The target was Group-specific protein from Bacillus.

Target sequence: MFKKIGVITLLFFLLSTNAFANTNKQIEVFDCKKEMVVQKQSLDAAIQKEAVQYAESITGPFKNLNVVPKDGHMIKIPLSKPVPITNQWLHTTIDEVLILLPLNEKPYIMLYDDENNPHFYYVKGDPKILLKQMNVKL

Starting nanobody, numbered sequentially along the chain: EVQLVESGGGLVQPGRSLTLSCAASGFTLSTRISGWYRQAPGKQRELVAAILSGSTDYADSVKGRFTISRDNAKNSIYLQMNSLRPEDTALYYCAALDFGVLRRYWGQGTQVTVSS

Folding the sequences together gives this model.
Amino acid sequence: MFKKIGVITLLFFLLSTNAFANTNKQIEVFDCKKEMVVQKQSLDAAIQKEAVQYAESITGPFKNLNVVPKDGHMIKIPLSKPVPITNQWLHTTIDEVLILLPLNEKPYIMLYDDENNPHFYYVKGDPKILLKQMNVKL
Amino acid sequence: EVQLVESGGGLVQPGRSLTLSCAASGFTLSTRISGWYRQAPGKQRELVAAILSGSTDYADSVKGRFTISRDNAKNSIYLQMNSLRPEDTALYYCAALDFGVLRRYWGQGTQVTVSS
Repeated sequence: MFKKIGVITLLFFLLSTNAFANTNKQIEVFDCKKEMVVQKQSLDAAIQKEAVQYAESITGPFKNLNVVPKDGHMIKIPLSKPVPITNQWLHTTIDEVLILLPLNEKPYIMLYDDENNPHFYYVKGDPKILLKQMNVKL
Repeated sequence: EVQLVESGGGLVQPGRSLTLSCAASGFTLSTRISGWYRQAPGKQRELVAAILSGSTDYADSVKGRFTISRDNAKNSIYLQMNSLRPEDTALYYCAALDFGVLRRYWGQGTQVTVSS
């Protein structure tokens, strides 16, 4: 009876670790030509700060619904803390930034709203610098 | 398991119309960018039409002739193809994008052939 209680308790902790594994967020780099994630890394405070700065510097909507570049990269940057974004296009709290880096075209980002709808924007700065900062093989 | 199932392809004469259908299961289309792609023999797959919420976008070659729509109750998208031309001959694919997992889902394709 005591050992059976211990087994049930251990099984409960294993189920809890499944929930813990679902919170293990990573920065992911997707190669658009290969159609696969080619690099993963742990959350990085400097990269998250830079991603938030892009999300706060929206210059206008990206209106083309052909949003996946044929060539180039996408960088998924989860945020360890949710960030509120308020402007004329978007009033929401974000928990990730997707950076879209087409080859030879202007970069853009994707943000999810509170209803999980994707929104695409041009931003200030040069998000392509992230590829160099992360040592992504080009 | 996500599935996208196309139907409505066939052989038609130039100037005629077809309606393609795509039913989704395993996720909801209404919060995702979804649409139609086509691939002609020897060519790369190209976007034909896309829809998100109420916004639509079209390839220049089909503007004014093709109309994409969505029925949220049926979890389905449609492509109304009017004034069909031989150049529209292709295998047409339904697709949906899920940026949460960086994945695009594809249907099996439905053949459209426009020929006298």

All structures and binding outcomes here were predicted by computation, and none was measured.

## Mutant 1: T31N+I33F+D57Y

In the starting binder's CDR1, T31 grazed target residues E115 to P118, and I33 packed against target V67 and F120. D57 in CDR2 rested on target L65 and hydrogen-bonded to its backbone. Carrying T31N+I33F+D57Y, the binder was predicted to bind better than the start, and it became the template for further edits.

N31 hydrogen-bonded to the backbone of target N116, F33 covered target V67 and V68, and Y57 lay against target L65 and N66. Binder L52 also reached target F120. Aromatic rings may suit the largely hydrophobic L65 to V68 loop of the target, although no single edit could be credited.

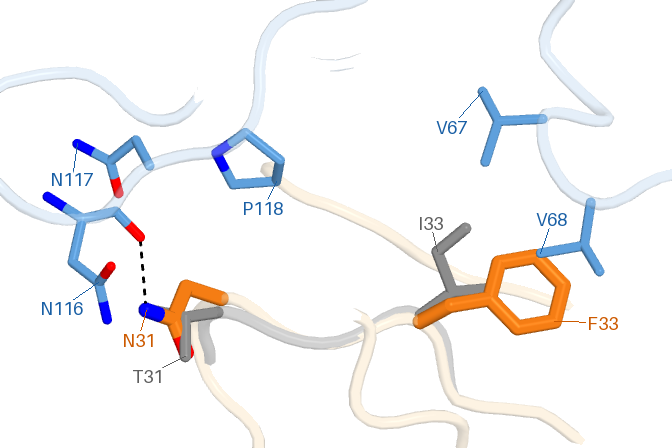
I33F and T31N near target V67, V68 and N116 to P118, with the old binder overlaid on the new pose (old side chains gray, new ones orange, target residues blue). The close-ups each come from a single predicted structure, whose polar contacts are dashed; the text follows the consensus of the predictions, so the two can differ.

## Mutant 2: S53G

Binder S53, in CDR2, made only glancing contact with target P118. The binder bearing S53G was predicted to stick to the target less well than the template. G53 had no persistent contact. So small a loss hardly explained the result, and glycine may also have made CDR2 too flexible.

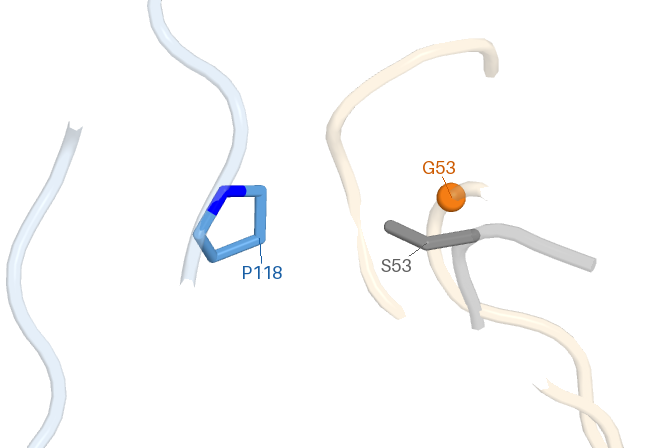
S53G beside target P118.

## Mutant 3: F99L

Binder F99, in CDR3, sat among target V68, M74, L98, M110 and F120. F99L greatly weakened predicted binding to the target. The mutant could not be placed reliably, leaving its contacts unknown. Leucine is also hydrophobic, so this patch probably needed the size and flat shape of the phenyl ring.

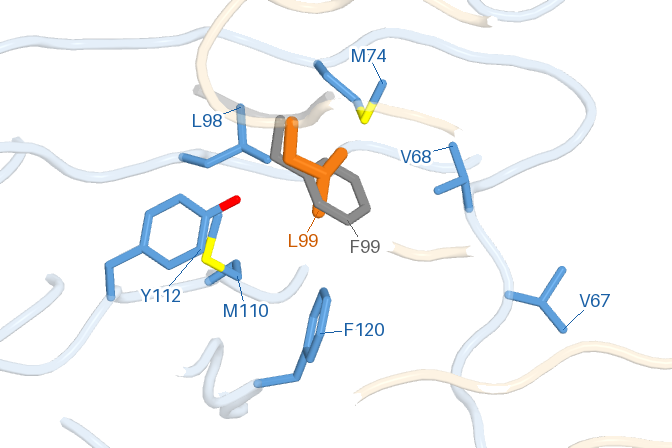
F99L among target V68, M74, L98, M110 and F120.

## Mutant 4: F33P+F99W+R104T

Binder F33 lay on target V67 and V68, F99 occupied the hydrophobic patch, and R104 in CDR3 brushed target E35 and V68. In the F33P+F99W+R104T mutant, modelled recognition of the target was far poorer than with the template.

No dependable binding arrangement emerged. Tryptophan may have been too bulky for the patch, and proline may have distorted CDR1, but the effects could not be separated.

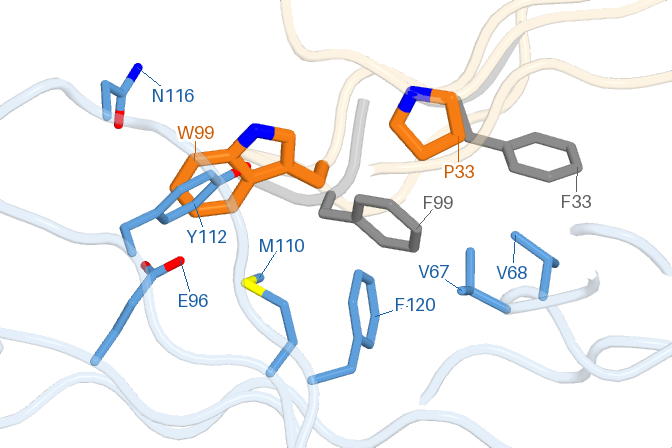
F99W and F33P overlaid on the template's pose, near target V67, V68, M110 and F120.

## Mutant 5: L102G

Binder L102, in CDR3, packed against E28, F30, K76 and L98 on the target's strands. The complex formed with L102G was predicted to be far looser than with the template, and its geometry was uncertain. Removing the side chain probably left nonpolar target surface uncovered and may also have loosened CDR3.

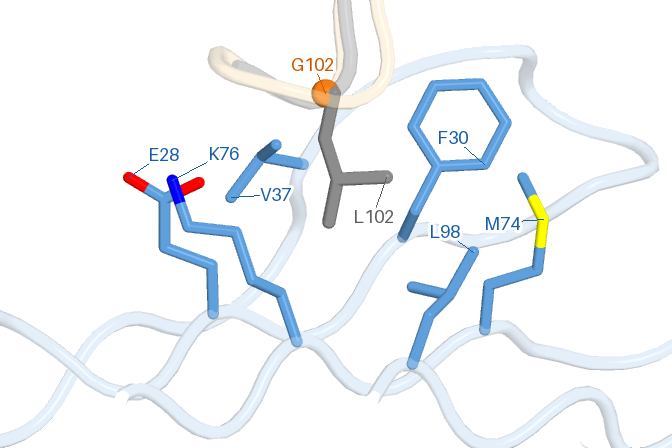
L102G overlaid on the template's pose, with target E28, F30, K76 and L98.

## Mutant 6: S55V

Binder S55, in CDR2, lightly touched target L65. Predicted binding with S55V worsened relative to the template. V55 did pack against that leucine, so the contacts did not explain the loss. A small polar residue may simply have suited this part of CDR2 better than a branched one.

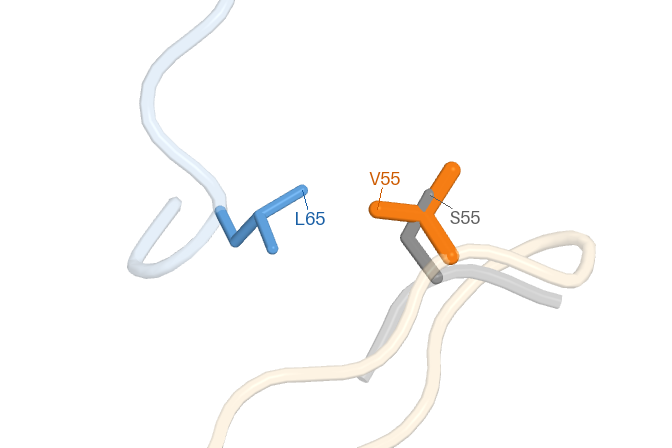
S55V beside target L65.

## Mutant 7: F33M

The ring of binder F33 rested on target V67 and V68. Carrying F33M, the binder was computed to bind worse than the template.

M33 only skimmed target L65, V67 and V68. Elsewhere, target E35 gained a salt bridge with binder R104 and lost a hydrogen bond from binder W106. Flexible methionine probably covered the two valines less effectively than a rigid ring.

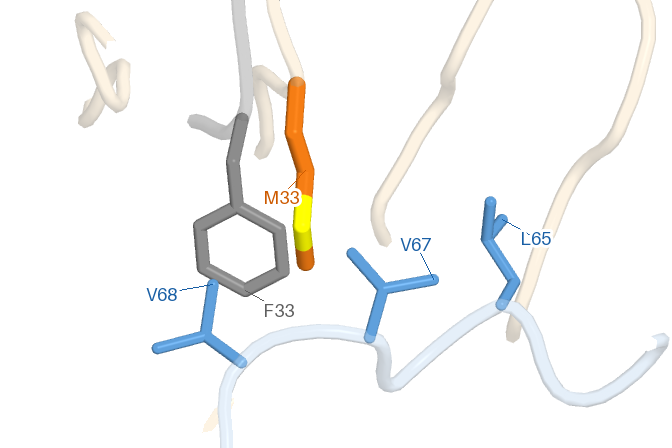
F33M near target L65, V67 and V68.

## Mutant 8: Y57S+F99L+R104T

Binder Y57 lay against target L65 and N66, F99 filled the hydrophobic patch, and R104 grazed target E35 and V68. The binder bearing Y57S+F99L+R104T was expected to stick to the target far less well than the template.

Its position on the target could not be established. F99L alone had caused a large predicted loss, so this mutant said little about the other two edits.

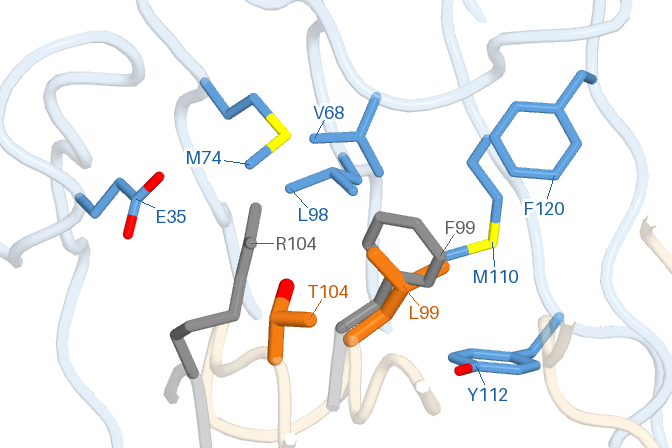
F99L and R104T with target E35, V68, M74, L98, M110 and F120.

## Mutant 9: F33T+S53G+Y57F

Binder F33 and Y57 together covered the target loop from L65 to V68, while S53 brushed target P118. F33T+S53G+Y57F weakened predicted binding compared with the template.

T33 kept only target V68, F57 kept only target L65, and G53 made no lasting contact. Thinner coverage of the loop plausibly contributed, although S53G had been unfavorable by itself.

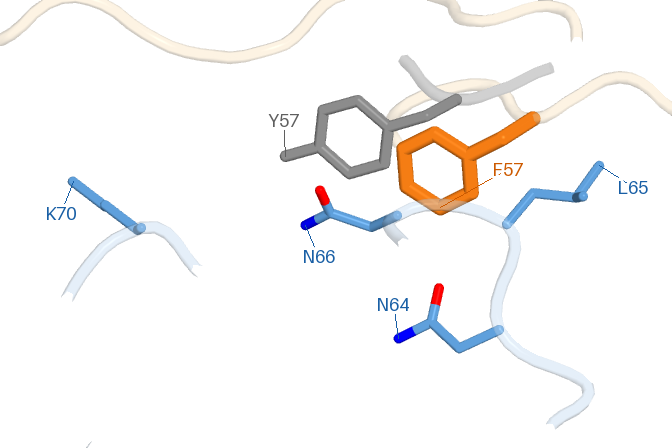
Y57F near target N64, L65, N66 and K70.

## Mutant 10: S55T+Y57F+L102N

Binder S55 skimmed target L65, Y57 contacted target L65 and N66, and L102 lay across target E28, F30, K76 and L98. In the S55T+Y57F+L102N mutant, predicted recognition was much poorer than with the template.

There was no trustworthy model of the complex. Polar asparagine was probably a poor match for target F30 and L98, consistent with L102G, but the CDR2 edits may have shared the blame.

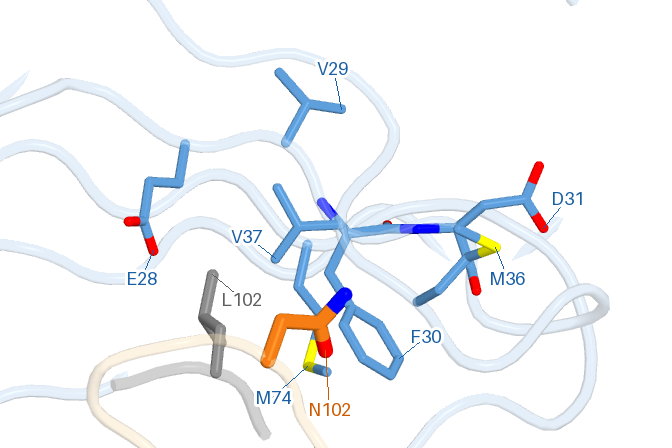
L102N overlaid on the template's pose, near target E28, F30, V37 and M74.

## Mutant 11: V101D

Binder V101, in CDR3, was in marginal contact with target E28 and K76. The complex formed with V101D was predicted to be looser than with the template.

D101 touched the same pair just as lightly, and binder W106 lost its hydrogen bond to target E35. The new charge formed no salt bridge with target K76 and may have been repelled by target E28.

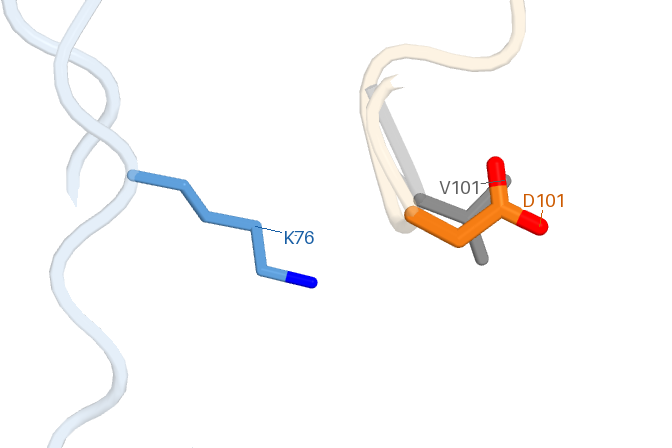
V101D beside target K76.

## Mutant 12: L52Q+T56V+G100A

In the binder's CDR2, L52 packed against target P118 and F120, and T56 grazed target L65. In CDR3, the backbone of G100 hydrogen-bonded to target K76 and Y112. Computed binding with L52Q+T56V+G100A worsened sharply relative to the template.

The mutant had no well-defined placement. Glutamine may have suited its nonpolar neighbors poorly, or alanine may have altered the CDR3 backbone, but none of the edits was tested alone.

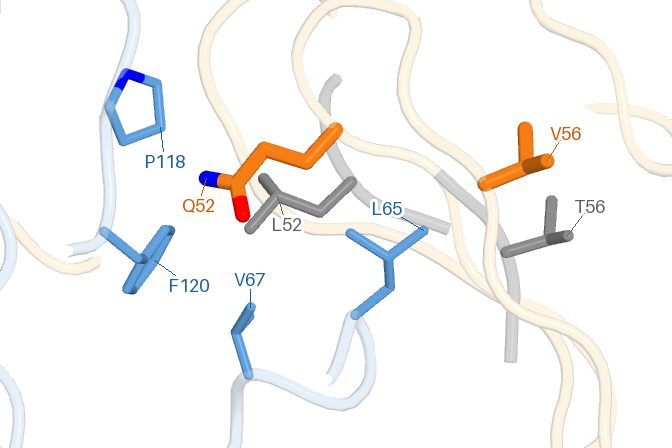
L52Q and T56V with target L65, V67, P118 and F120.

## Mutant 13: L97F

The template was still mutant 1, in which CDR3 residue L97 touched target F30 and V68. Carrying L97F, the binder was predicted to bind far better, and it became the new template.

F97 kept both contacts and reached target M74. Binder F33 gained contact with target N66, F99 with target V67, and L102 with target V37, although binder W106 lost its hydrogen bond to target E35. The larger ring probably filled spare room between the target's loop and strands, helping neighboring side chains settle.

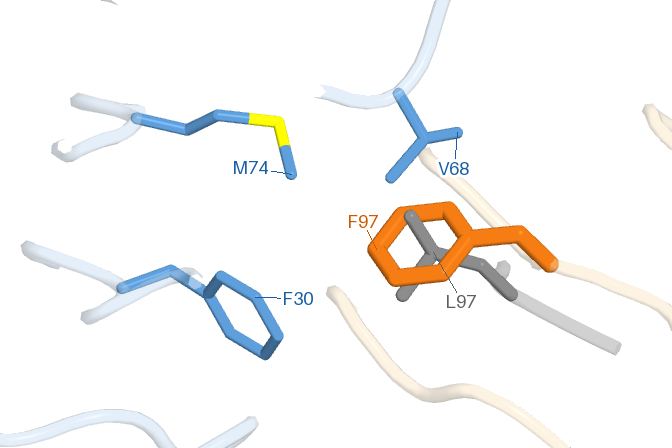
L97F among target F30, V68 and M74.

## Mutant 14: F99T+G100D+R104K

In the new template, F99 contacted target V67, V68, M74, L98, M110 and F120. The G100 backbone bonded to target K76 and Y112, and R104 formed a salt bridge with target E35. The binder bearing F99T+G100D+R104K was predicted to stick far less well than the template.

T99 packed only against target M110 and hydrogen-bonded to target Y112. D100 kept just the bond to target K76, and K104 touched target E35 without a salt bridge. Binder F33 and Y57 both lost target N66, while L102 regained target E28 and W106 its bond to target E35. Lost hydrophobic packing at position 99 was a likely cause, in line with F99L, though it was not isolated here.

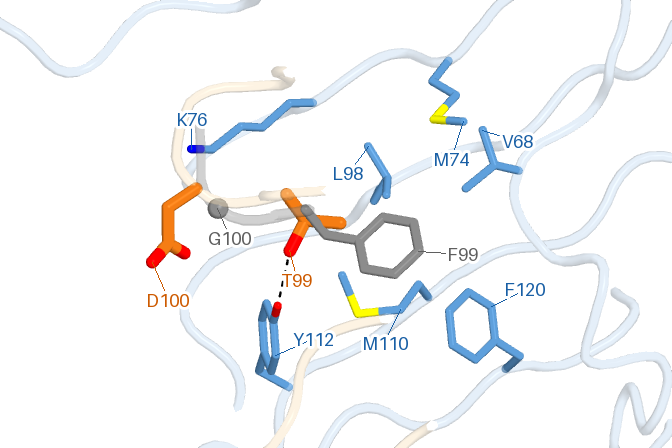
F99T and G100D with target V68, M74, K76, M110, Y112 and F120.

## Mutant 15: L52F+Y57F+G100Y

Binder L52 rested on target P118 and F120, Y57 lay on target L65 and N66, and G100 bonded through its backbone to target K76 and Y112. L52F+Y57F+G100Y weakened modelled binding, so the template was kept.

F52 added target V67, and Y100 preserved both backbone bonds while packing against target Y112, but F57 lost steady contact with the target. That loss, or strain from two bulkier residues, may have outweighed the added packing.

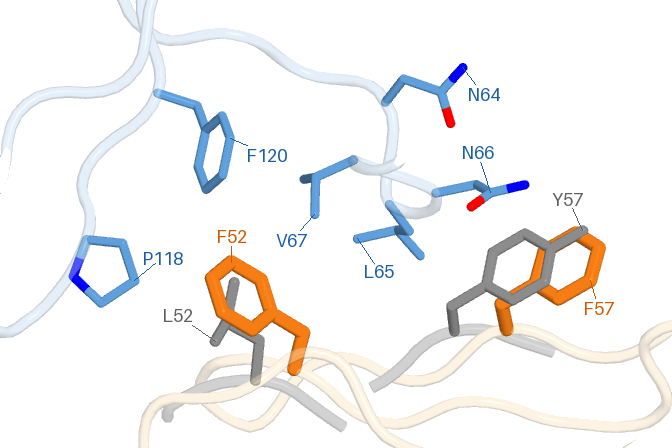
L52F and Y57F near target L65, N66, V67, P118 and F120.

## What the predictions favored

The best design was mutant 13, carrying T31N+I33F+D57Y+L97F. It was predicted to bind far better than the start, and its interface was modelled with confidence.

Final sequence: EVQLVESGGGLVQPGRSLTLSCAASGFTLSNRFSGWYRQAPGKQRELVAAILSGSTYYADSVKGRFTISRDNAKNSIYLQMNSLRPEDTALYYCAAFDFGVLRRYWGQGTQVTVSS

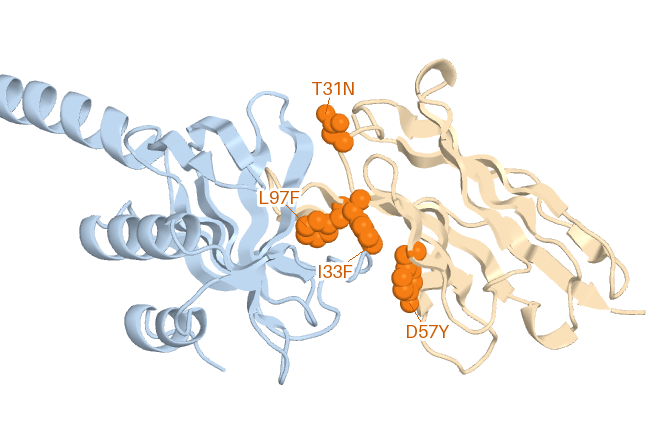
The whole final complex, with the target pale blue, the binder pale orange and side chains that differ from the start as orange spheres.

The predictions favored a hydrophobic CDR3 against the target's strands: phenylalanine at binder positions 97 and 99, together covering target F30, V68, M74, L98, M110 and F120, with leucine at 102 alongside. On the target's L65 to V68 loop they favored binder F33 and, less certainly, Y57. Binder L52 covered target P118 and F120, while the G100 backbone and R104 supplied polar contacts, though these three were never edited singly.

The largest predicted losses from single edits came from shrinking binder F99 or L102. Methionine at 33, glycine at 53, valine at 55 and aspartate at 101 were also disfavored, even though the last three replaced residues that had hardly reached the target.